# Side-chain replacements in a nanobody directed at bacterial dihydrofolate reductase

An arginine ringed by acidic binder side chains marked the modelled site on the target, bacterial dihydrofolate reductase. All structures and binding effects described here were calculated, and only experiments could confirm them.

Target sequence: MKAFKAIAAMSENRVIGAGGKIPWHLPEDFKWFRQVTTGHWLVMGRKTFESIGRPLPGRETAILSRTGFAAPGVHTVPSIEALDTLVGGDSRDVFVAGGAEIYSLLLTRCSDLFLTRVKRLVPGDTYFPPFETNFSLIGTPIETEEFVVEHYQPRPRWIA

Starting nanobody: QVQLQESGGGLVQAGGSLRLSCTTSGRIRSNSTMSWFRQAPGEEREFVGAIGWSDGSTYYADSVKGRFTISRDNAKNTFYLQMNSLKTEDTAVYYCAAAPGDLWGDDEEDFQYWGQGTQVTVSS

Backbone model:
């Protein structure tokens, strides 16, 4: 069963969204996001896709939604089982790109988490789920004045 | 689906000011991003700045911060680039561009719709 990778950005107070939108604008974080995800799958919920507004070039987009959502250039799957069928046998990575419900659902399937920490407190209504007890920081690929990108992998099971 | 047309380009002396307009036709989605790019001869297109159509938030390339301002008039389906303190290195063809959704980046591949361009020439 294919391991996924999570990619996300959150504020100092863990906000990932406000009113169905990403509440900041960080072009260098988006360049990082593009660099990591180009050539691969993106998996997201409908609300995240509506915030982006279009399928991102150079990526295959899967929308995890139980409704009859359809848009040009995307695949819609109603369940994790259907997602696994869609991407199984494909050699490309699968990046989980939000929102909060999708992260909560799929974070246990992820072998990697790439998390941008935006260096501000931001009002919002949508938050990145708790992950710290299950993931260890293994690197910081990028740091700027505005944000730092952290790379996590799952913690080893307890060693007695 | 969306058509864009620039106007207001021309010749200006260094230190001067110029205002470009980009008029849009077709339906502009409330969560669209509008931007300006520029291209000097023999160079790749360079991001200048962008504005969120609905919330009016702006951001700019470092090379123009403090000198250029983007604004919008949603009633006229028009957005503007006010260029102050112009330098000879600002000489370029200026393009307006649009993308549906929140803006995530500043590369030309992030934008789906493009105008034809308007020439700005800054003389010393």
């Amino acid at each position: 069963m294919k391991a996924f990778k999570a990619i996300a950005a959150m504020s100092e107070n863990r906000v990932i969204g406000a009113g169905g939108k990403i509440p900041w604008h960080l072009p260098e974080d988006f360049k990082w996001f593009r660099q990591v995800t180009t050539g691969h799958w993106l998996v997201m919920g409908r609300k995240t896709f509506e915030s982006i507004g279009r399928p991102l070039p150079g990526r295959e987009t899967a929308i995890l939604s139980r409704t009859g959502f359809a848009a040009p250039g995307v695949h819609t799957v109603p369940s994790i089982e259907a997602l696994d069928t869609l991407v199984g046998g494909d050699s490309r990575d699968v990046f989980v790109a939000g929102g909060a419900e999708i992260y909560s659902l799929l974070l246990t399937r992820c072998s990697d988490l790439f998390l941008t920490r935006v260096k501000r407190l931001v009002p919002g209504d949508t938050y990145f789920p708790p992950f710290e007890t299950n993931f260890s920081l293994i690197g910081t690929p990028i740091e700027t004045e505005e944000f730092v990108v952290e790379h996590y992998q799952p913690r080893p099971r307890w060693i007695a | 689906q969306v058509q864009l047309q620039e106007s207001g380009g021309g010749l200006v002396q260094a230190g001067g000011s110029l205002r470009l307009s980009c008029t849009t036709s077709g339906r502009i989605r409330s969560n669209s991003t509008m931007s300006w790019f520029r291209q000097a001869p023999g160079e790749e297109r360079e991001f200048v700045g962008a504005i969120g159509w609905s919330d009016g938030s702006t951001y700019y390339a470092d090379s123009v911060k403090g000198r250029f301002t983007i604004s919008r008039d949603n009633a006229k389906n028009t957005f503007y680039l006010q260029m102050n303190s112009l330098k000879t290195e600002d000489t370029a063809v200026y393009y307006c561009a649009a993308a549906p959704g929140d803006l995530w980046g500043d590369d030309e591949e992030d934008f789906q719709y493009w105008g034809q361009g308007t020439q700005v020439t800054v003389s010393s």

Numbering ran sequentially along each chain, without an antibody scheme. The arginine, target Arg34, formed salt bridges with Asp107, Glu109 and Asp110 in the nanobody's third binding loop, CDR3. CDR1 hydrogen-bonded to target Glu50 and Gly53, while CDR2 met target Lys21 and Pro27. Each mutant was built on and compared with the incumbent, the best design up to that point.

## Mutant 1

The combination p.Ala99Glu + p.Leu103His + p.Asp110Gln was predicted to be damaging. In CDR3, Ala99 and Leu103 had made little or no contact, whereas Asp110 had engaged target Phe30, Arg34 and Arg54. Losing its charge may have mattered, but the mutant could not be placed reliably on the target.

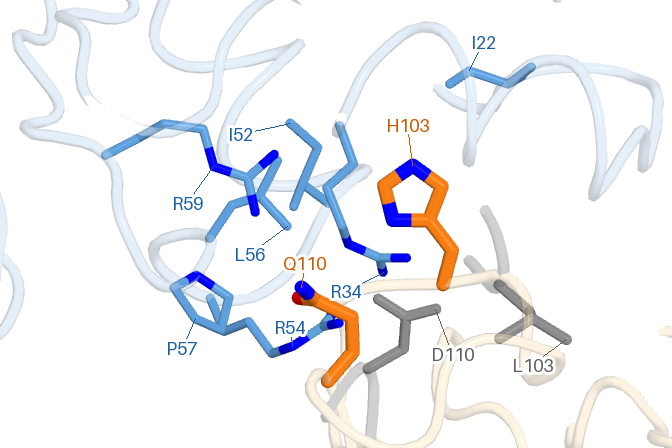
Replacements p.Leu103His + p.Asp110Gln are overlaid on the earlier pose, with old side chains gray, new ones orange, and target residues including Ile22, Arg34 and Arg54 blue. These views use one predicted model apiece and draw its polar contacts as dashes; the text follows the consensus of the predictions, so the two can differ.

## Mutant 2

A damaging effect was predicted for p.Arg29Tyr + p.Gly101Gln + p.Asp102Tyr. Arg29 in CDR1 had hydrogen-bonded to the target backbone at Gly53, and Asp102 in CDR3 at Ile22 and Ser51, with Gly101 alongside. No dependable pose emerged, so crowding by the larger CDR3 residues remained conjecture.

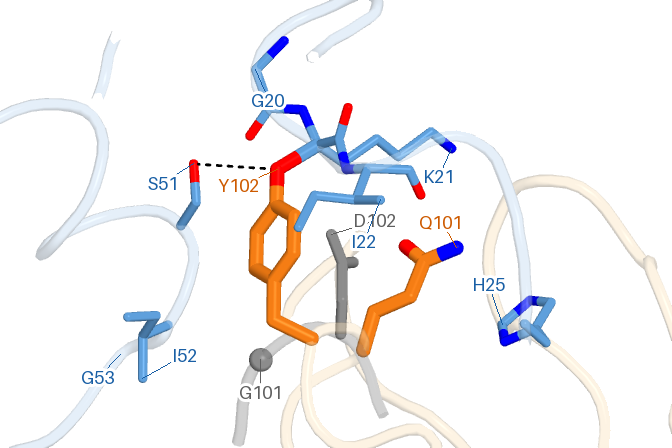
Replacements p.Gly101Gln + p.Asp102Tyr appear with target Lys21, Ile22 and Ser51.

## Mutant 3

Together, p.Asn31Ser + p.Tyr59Arg + p.Gly101Ala were predicted to be damaging. Asn31 in CDR1 had bonded to the backbone of target Glu50, Tyr59 in CDR2 had rested against target Pro27, and Gly101 had grazed target residues 51–53. The new complex was too uncertain to reveal a cause.

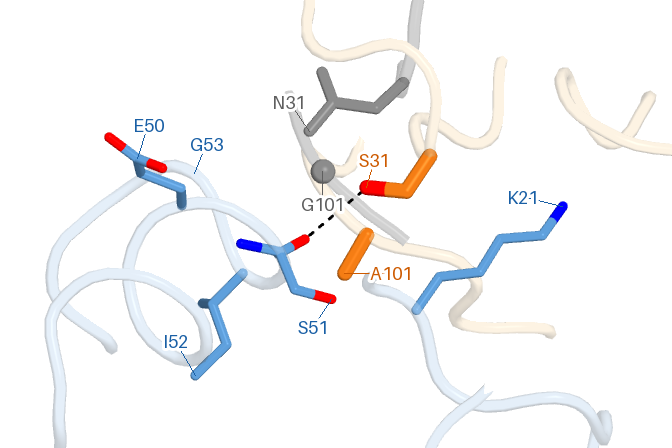
Target Glu50, Ser51 and Ile52 accompany p.Asn31Ser + p.Gly101Ala.

## Mutant 4

The CDR3 pair p.Gly105Pro + p.Asp106Pro was damaging in the prediction. Gly105 had skimmed target Pro27 and Phe30, and Asp106 had formed a salt bridge with target Lys31. Consecutive prolines restrict a backbone and may have distorted the loop, although no reliable pose showed this.

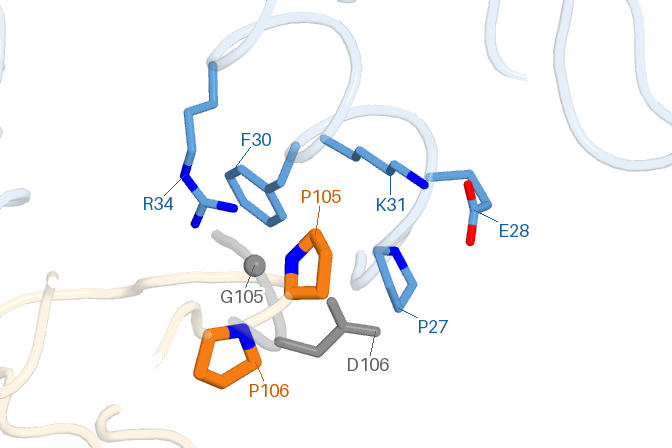
Replacements p.Gly105Pro + p.Asp106Pro appear with target Pro27, Phe30 and Lys31.

## Mutant 5

On its own, p.Asp110Thr was predicted to be damaging. The aspartate had lain against target Phe30 and paired with target Arg34. Neutral, branched threonine cannot form that salt bridge, which plausibly explained the loss of a well-defined pose.

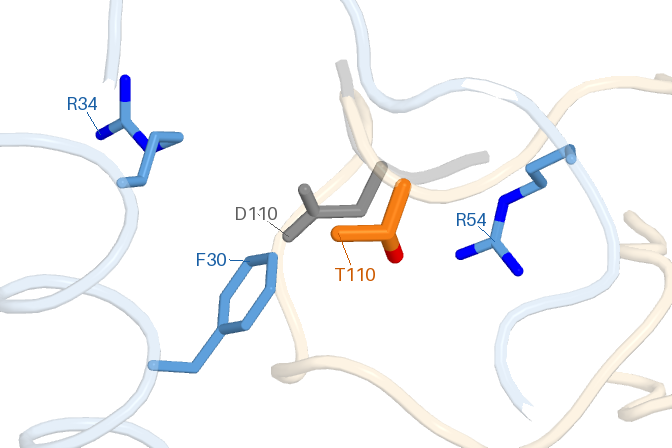
Replacement p.Asp110Thr is shown with target Phe30, Arg34 and Arg54.

## Mutant 6

For p.Asp110Glu, the predicted effect was damaging, and the new contacts were unresolved. Glutamate kept the charge but added a methylene group. Charge alone therefore seemed insufficient, and pairing with target Arg34 probably also depended on aspartate's shorter reach.

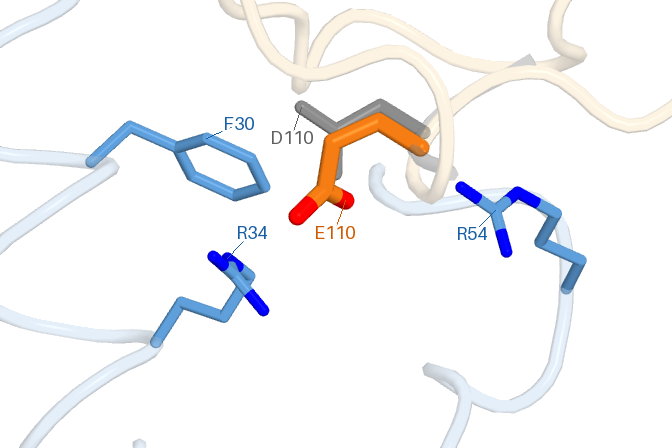
Target Phe30, Arg34 and Arg54 accompany p.Asp110Glu.

## Mutant 7

The replacements p.Trp104Phe + p.Asp106Met were predicted to be damaging. Trp104 in CDR3 had only brushed target His25, Pro27 and Phe30, while Asp106 had paired with target Lys31. The smaller ring or the lost charge could have been responsible, but no trustworthy pose distinguished them.

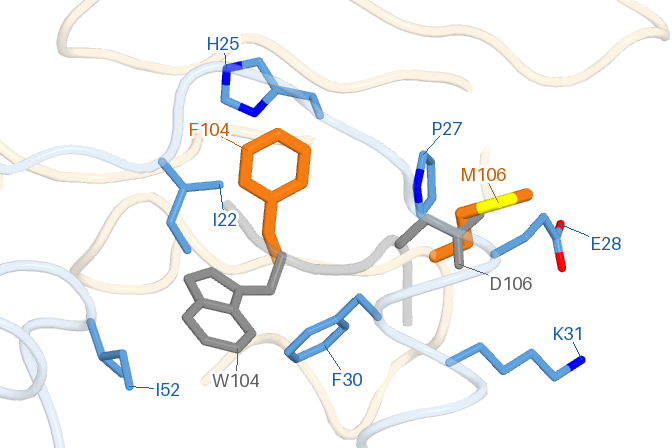
Replacements p.Trp104Phe + p.Asp106Met appear with target His25, Pro27, Phe30 and Lys31.

## Mutant 8

The pair p.Arg29Asn + p.Ala99Gln was predicted to be tolerated, with essentially no net change. Arg29's hydrogen bond to target Gly53 and Ala99's marginal contact with target Arg54 gave way to no persistent contacts, suggesting that neither was essential. The starting design remained the incumbent.

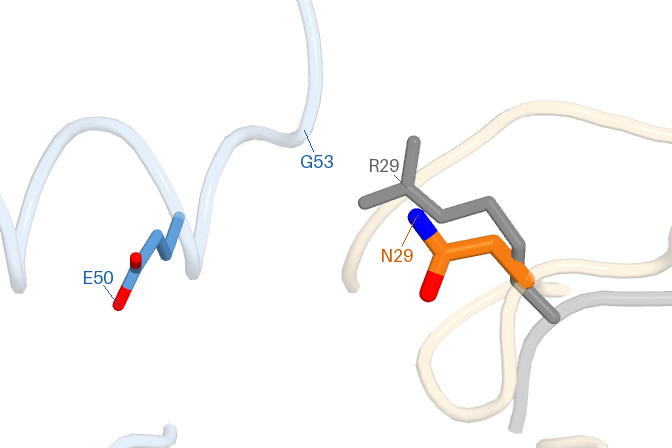
Replacement p.Arg29Asn is shown with target Glu50 and Gly53.

## Mutant 9

Modelling found p.Gly52Ile + p.Asp102Asn + p.Asp107Glu damaging. Gly52 in CDR2 had lacked a stable partner, Asp102 had lain against target Lys21, and Asp107 had paired with target Arg34. Neutralizing one acid and lengthening the other may have spoiled the match to these basic residues, though the pose was uncertain.

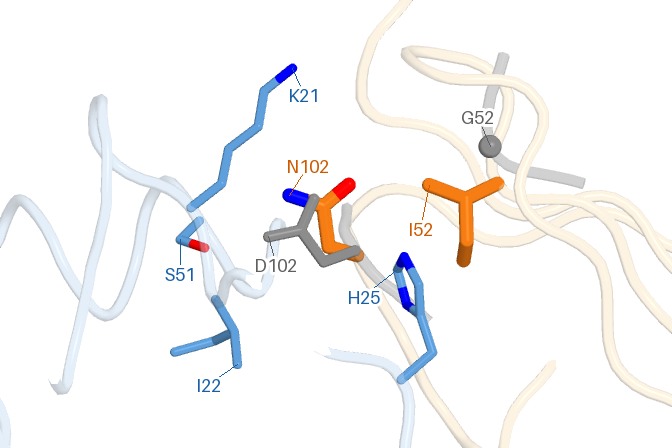
Target Lys21, Ile22 and Ser51 accompany p.Gly52Ile + p.Asp102Asn.

## Mutant 10

In combination, p.Asn31Asp + p.Gly105Gln were predicted to be damaging, and no credible pose resulted. Aspartate lacks the amide donor with which Asn31 probably bonded to the backbone of target Glu50. Glutamine also added bulk near target Pro27 and Phe30.

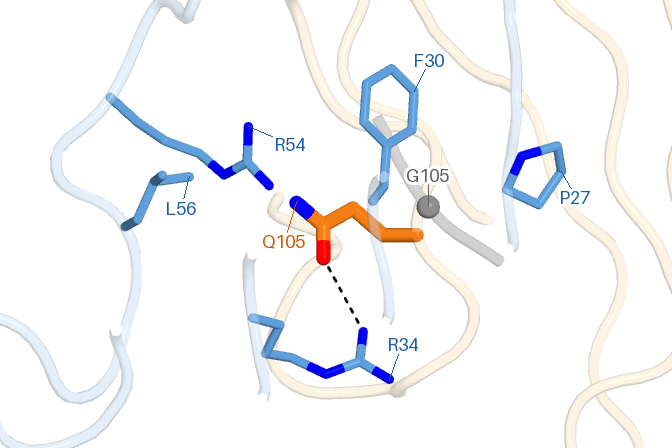
Replacement p.Gly105Gln appears with target Pro27, Phe30 and Arg34.

## Mutant 11

The prediction for p.Gly101Tyr + p.Asp110Tyr was damaging. One ring replaced a glycine close to target residues 51–53, and the other removed a carboxylate partner of target Arg34. The new contacts were unresolved, but the result agreed with the other replacements of Asp110.

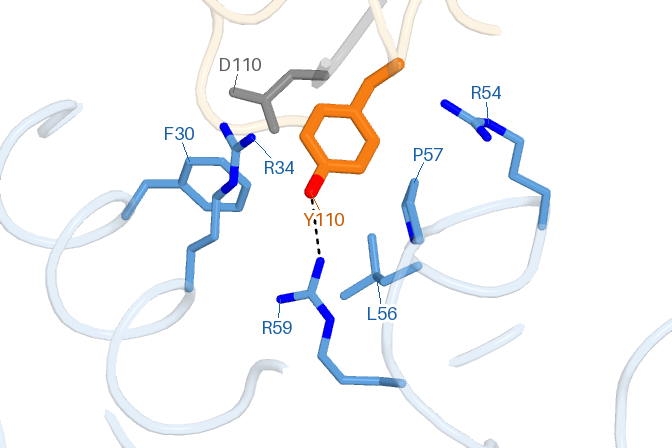
Replacement p.Asp110Tyr is shown with target Phe30, Arg34 and Arg54.

## Mutant 12

Together, p.Ser32Ala + p.Asp106Glu were predicted to be advantageous, and both were carried forward. Position 32 in CDR1 made no lasting contact before or after. Glu106 kept the contact with target Pro27, gave up the salt bridge to target Lys31 and hydrogen-bonded to target His25. It also no longer lay close to target Glu28, possibly easing charge repulsion, although neither replacement was tested alone.

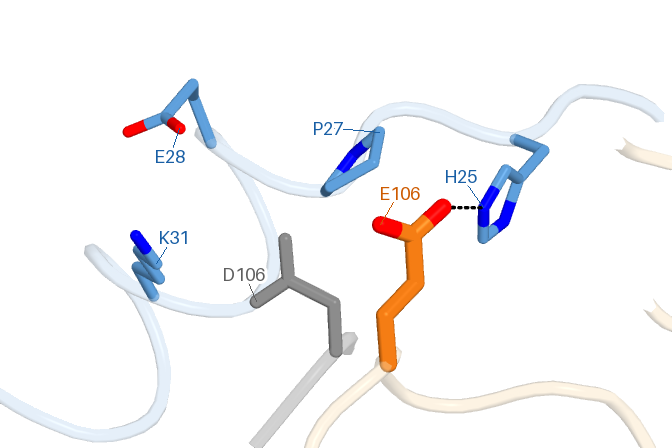
Target His25, Pro27, Glu28 and Lys31 accompany p.Asp106Glu.

## Mutant 13

The single replacement p.Asn31Tyr was predicted to be severely damaging. Asn31 had hydrogen-bonded to the backbone of target Glu50. A bulky ring may not have fitted in place of the small amide, but no reliable complex was obtained.

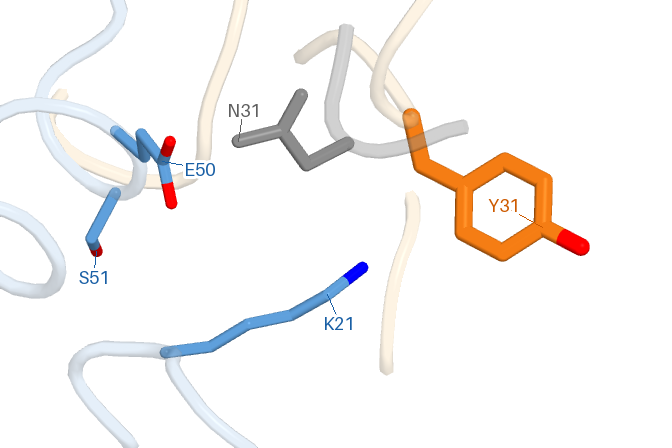
Replacement p.Asn31Tyr appears with target Lys21, Glu50 and Ser51.

## Mutant 14

The combination p.Thr33Ile + p.Asp102Glu + p.Leu103Tyr was predicted to be advantageous and became the incumbent. Leu103 had by then rested on target His25, whereas Tyr103 nestled among target Ile22, Phe30, Phe33, Ile52 and Leu56. Glu102 stayed against target Lys21 and Ser51 and added a hydrogen bond to the backbone of target Ile22. Binder position 33 remained without a steady partner. Filling the hydrophobic pocket offered a plausible explanation, but its contribution was not isolated.

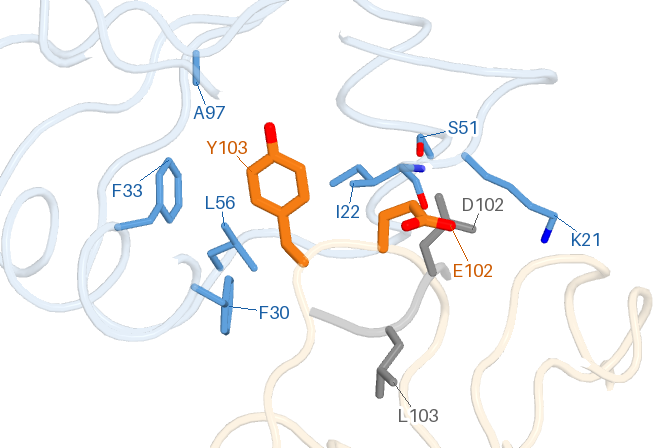
Replacements p.Asp102Glu + p.Leu103Tyr appear with target Lys21, Ile22, Phe30, Phe33 and Leu56.

## Mutant 15

Modelling found p.Ser57Asn + p.Glu102Asn + p.Tyr103Leu damaging. Within the target pocket, leucine reached only Phe30 and Ile52. Asn102 hydrogen-bonded to target Gly20 and Ser51 but offered no charge to target Lys21, and position 57 in CDR2 stayed out of steady contact. Poorer pocket filling, lost charge or both could have contributed.

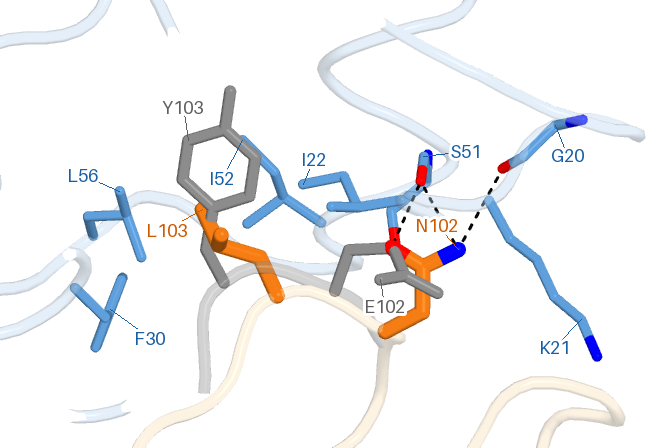
Target Gly20, Lys21, Phe30 and Ile52 accompany p.Glu102Asn + p.Tyr103Leu.

## Mutant 16

For p.Glu106Pro + p.Gln112Ala, the predicted effect was strongly damaging. Pro106 lay against target Pro27 and Lys31 but lacked the hydrogen bond to target His25, while Ala112 in CDR3 still touched target Arg54. Tyr103 lost contact with target Phe33 and Leu56, suggesting that the disturbance spread along the loop.

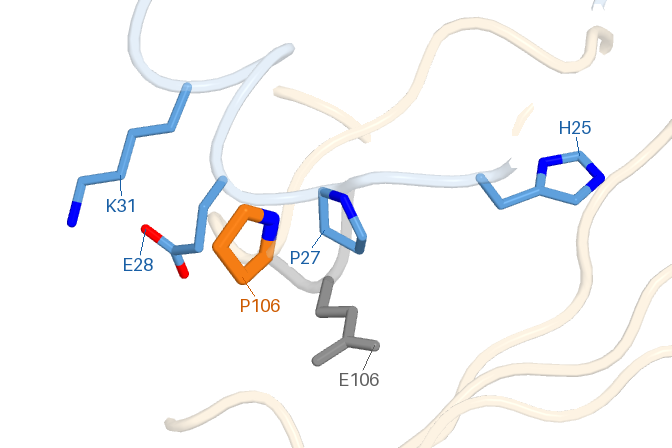
Replacement p.Glu106Pro is shown with target His25, Pro27 and Lys31.

## Mutant 17

The pair p.Glu102Ala + p.Glu106Tyr was predicted to be severely damaging. It removed the carboxylates that had hydrogen-bonded to target Ile22 and His25. These may have steadied the loop on either side of Tyr103, although the mutant's placement was too uncertain to tell.

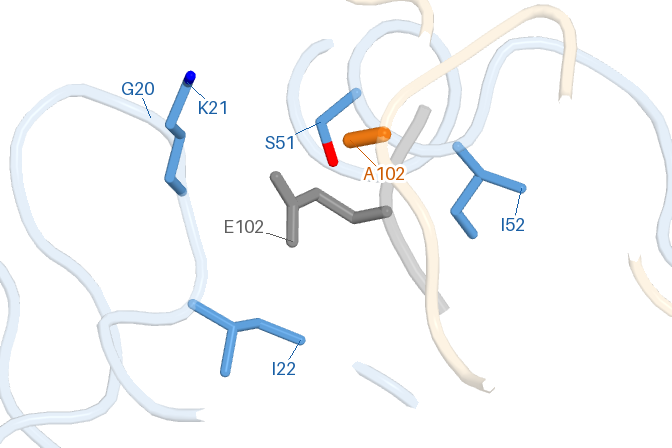
Replacement p.Glu102Ala appears with target Lys21, Ile22 and Ser51.

## Mutant 18

On its own, p.Gly52Tyr was predicted to be advantageous and was retained. Where glycine had made no stable contact, this CDR2 tyrosine lay against target Lys21, whose long aliphatic stem can suit an aromatic ring. The backbone of binder residues 101–103 also gained hydrogen bonds to target Arg54. These gains apparently outweighed the loss of Asn31's bond to target Ser51 and Asp110's contact with target Phe30.

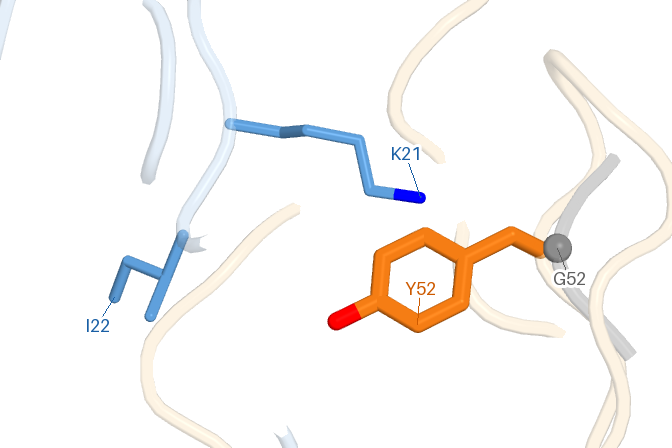
Target Lys21 and Ile22 accompany p.Gly52Tyr.

## The resulting design and the target's preferences

Mutant 18 was the best design overall, carrying p.Ser32Ala + p.Thr33Ile + p.Gly52Tyr + p.Asp102Glu + p.Leu103Tyr + p.Asp106Glu. It was predicted to be far better than the start, with moderate confidence in its modelled interface.

Final sequence: QVQLQESGGGLVQAGGSLRLSCTTSGRIRSNAIMSWFRQAPGEEREFVGAIYWSDGSTYYADSVKGRFTISRDNAKNTFYLQMNSLKTEDTAVYYCAAAPGEYWGEDEEDFQYWGQGTQVTVSS

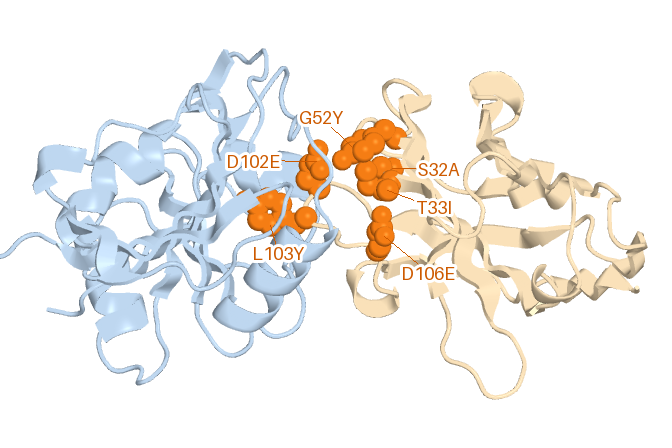
The whole final complex shows the target in pale blue, the nanobody in pale orange and side chains differing from the start as orange spheres.

The predictions favored an interface carried by CDR3, with an aromatic residue flanked by acids. Tyr103 occupied the target's hydrophobic pocket, while Glu102 and Glu106 reached target Ile22 and His25, although all arrived alongside other replacements. Single replacements gave firmer support to tyrosine at binder position 52, against target Lys21, and to aspartate specifically at 110, which joined Asp107 and Glu109 around target Arg34.

The predictions disfavored neutralizing or lengthening Asp110 and placing tyrosine at binder position 31. On the weaker evidence of combined replacements, they also favored keeping glycine at 101 and 105, retaining acids at 102 and 106, and avoiding proline in that stretch of the loop.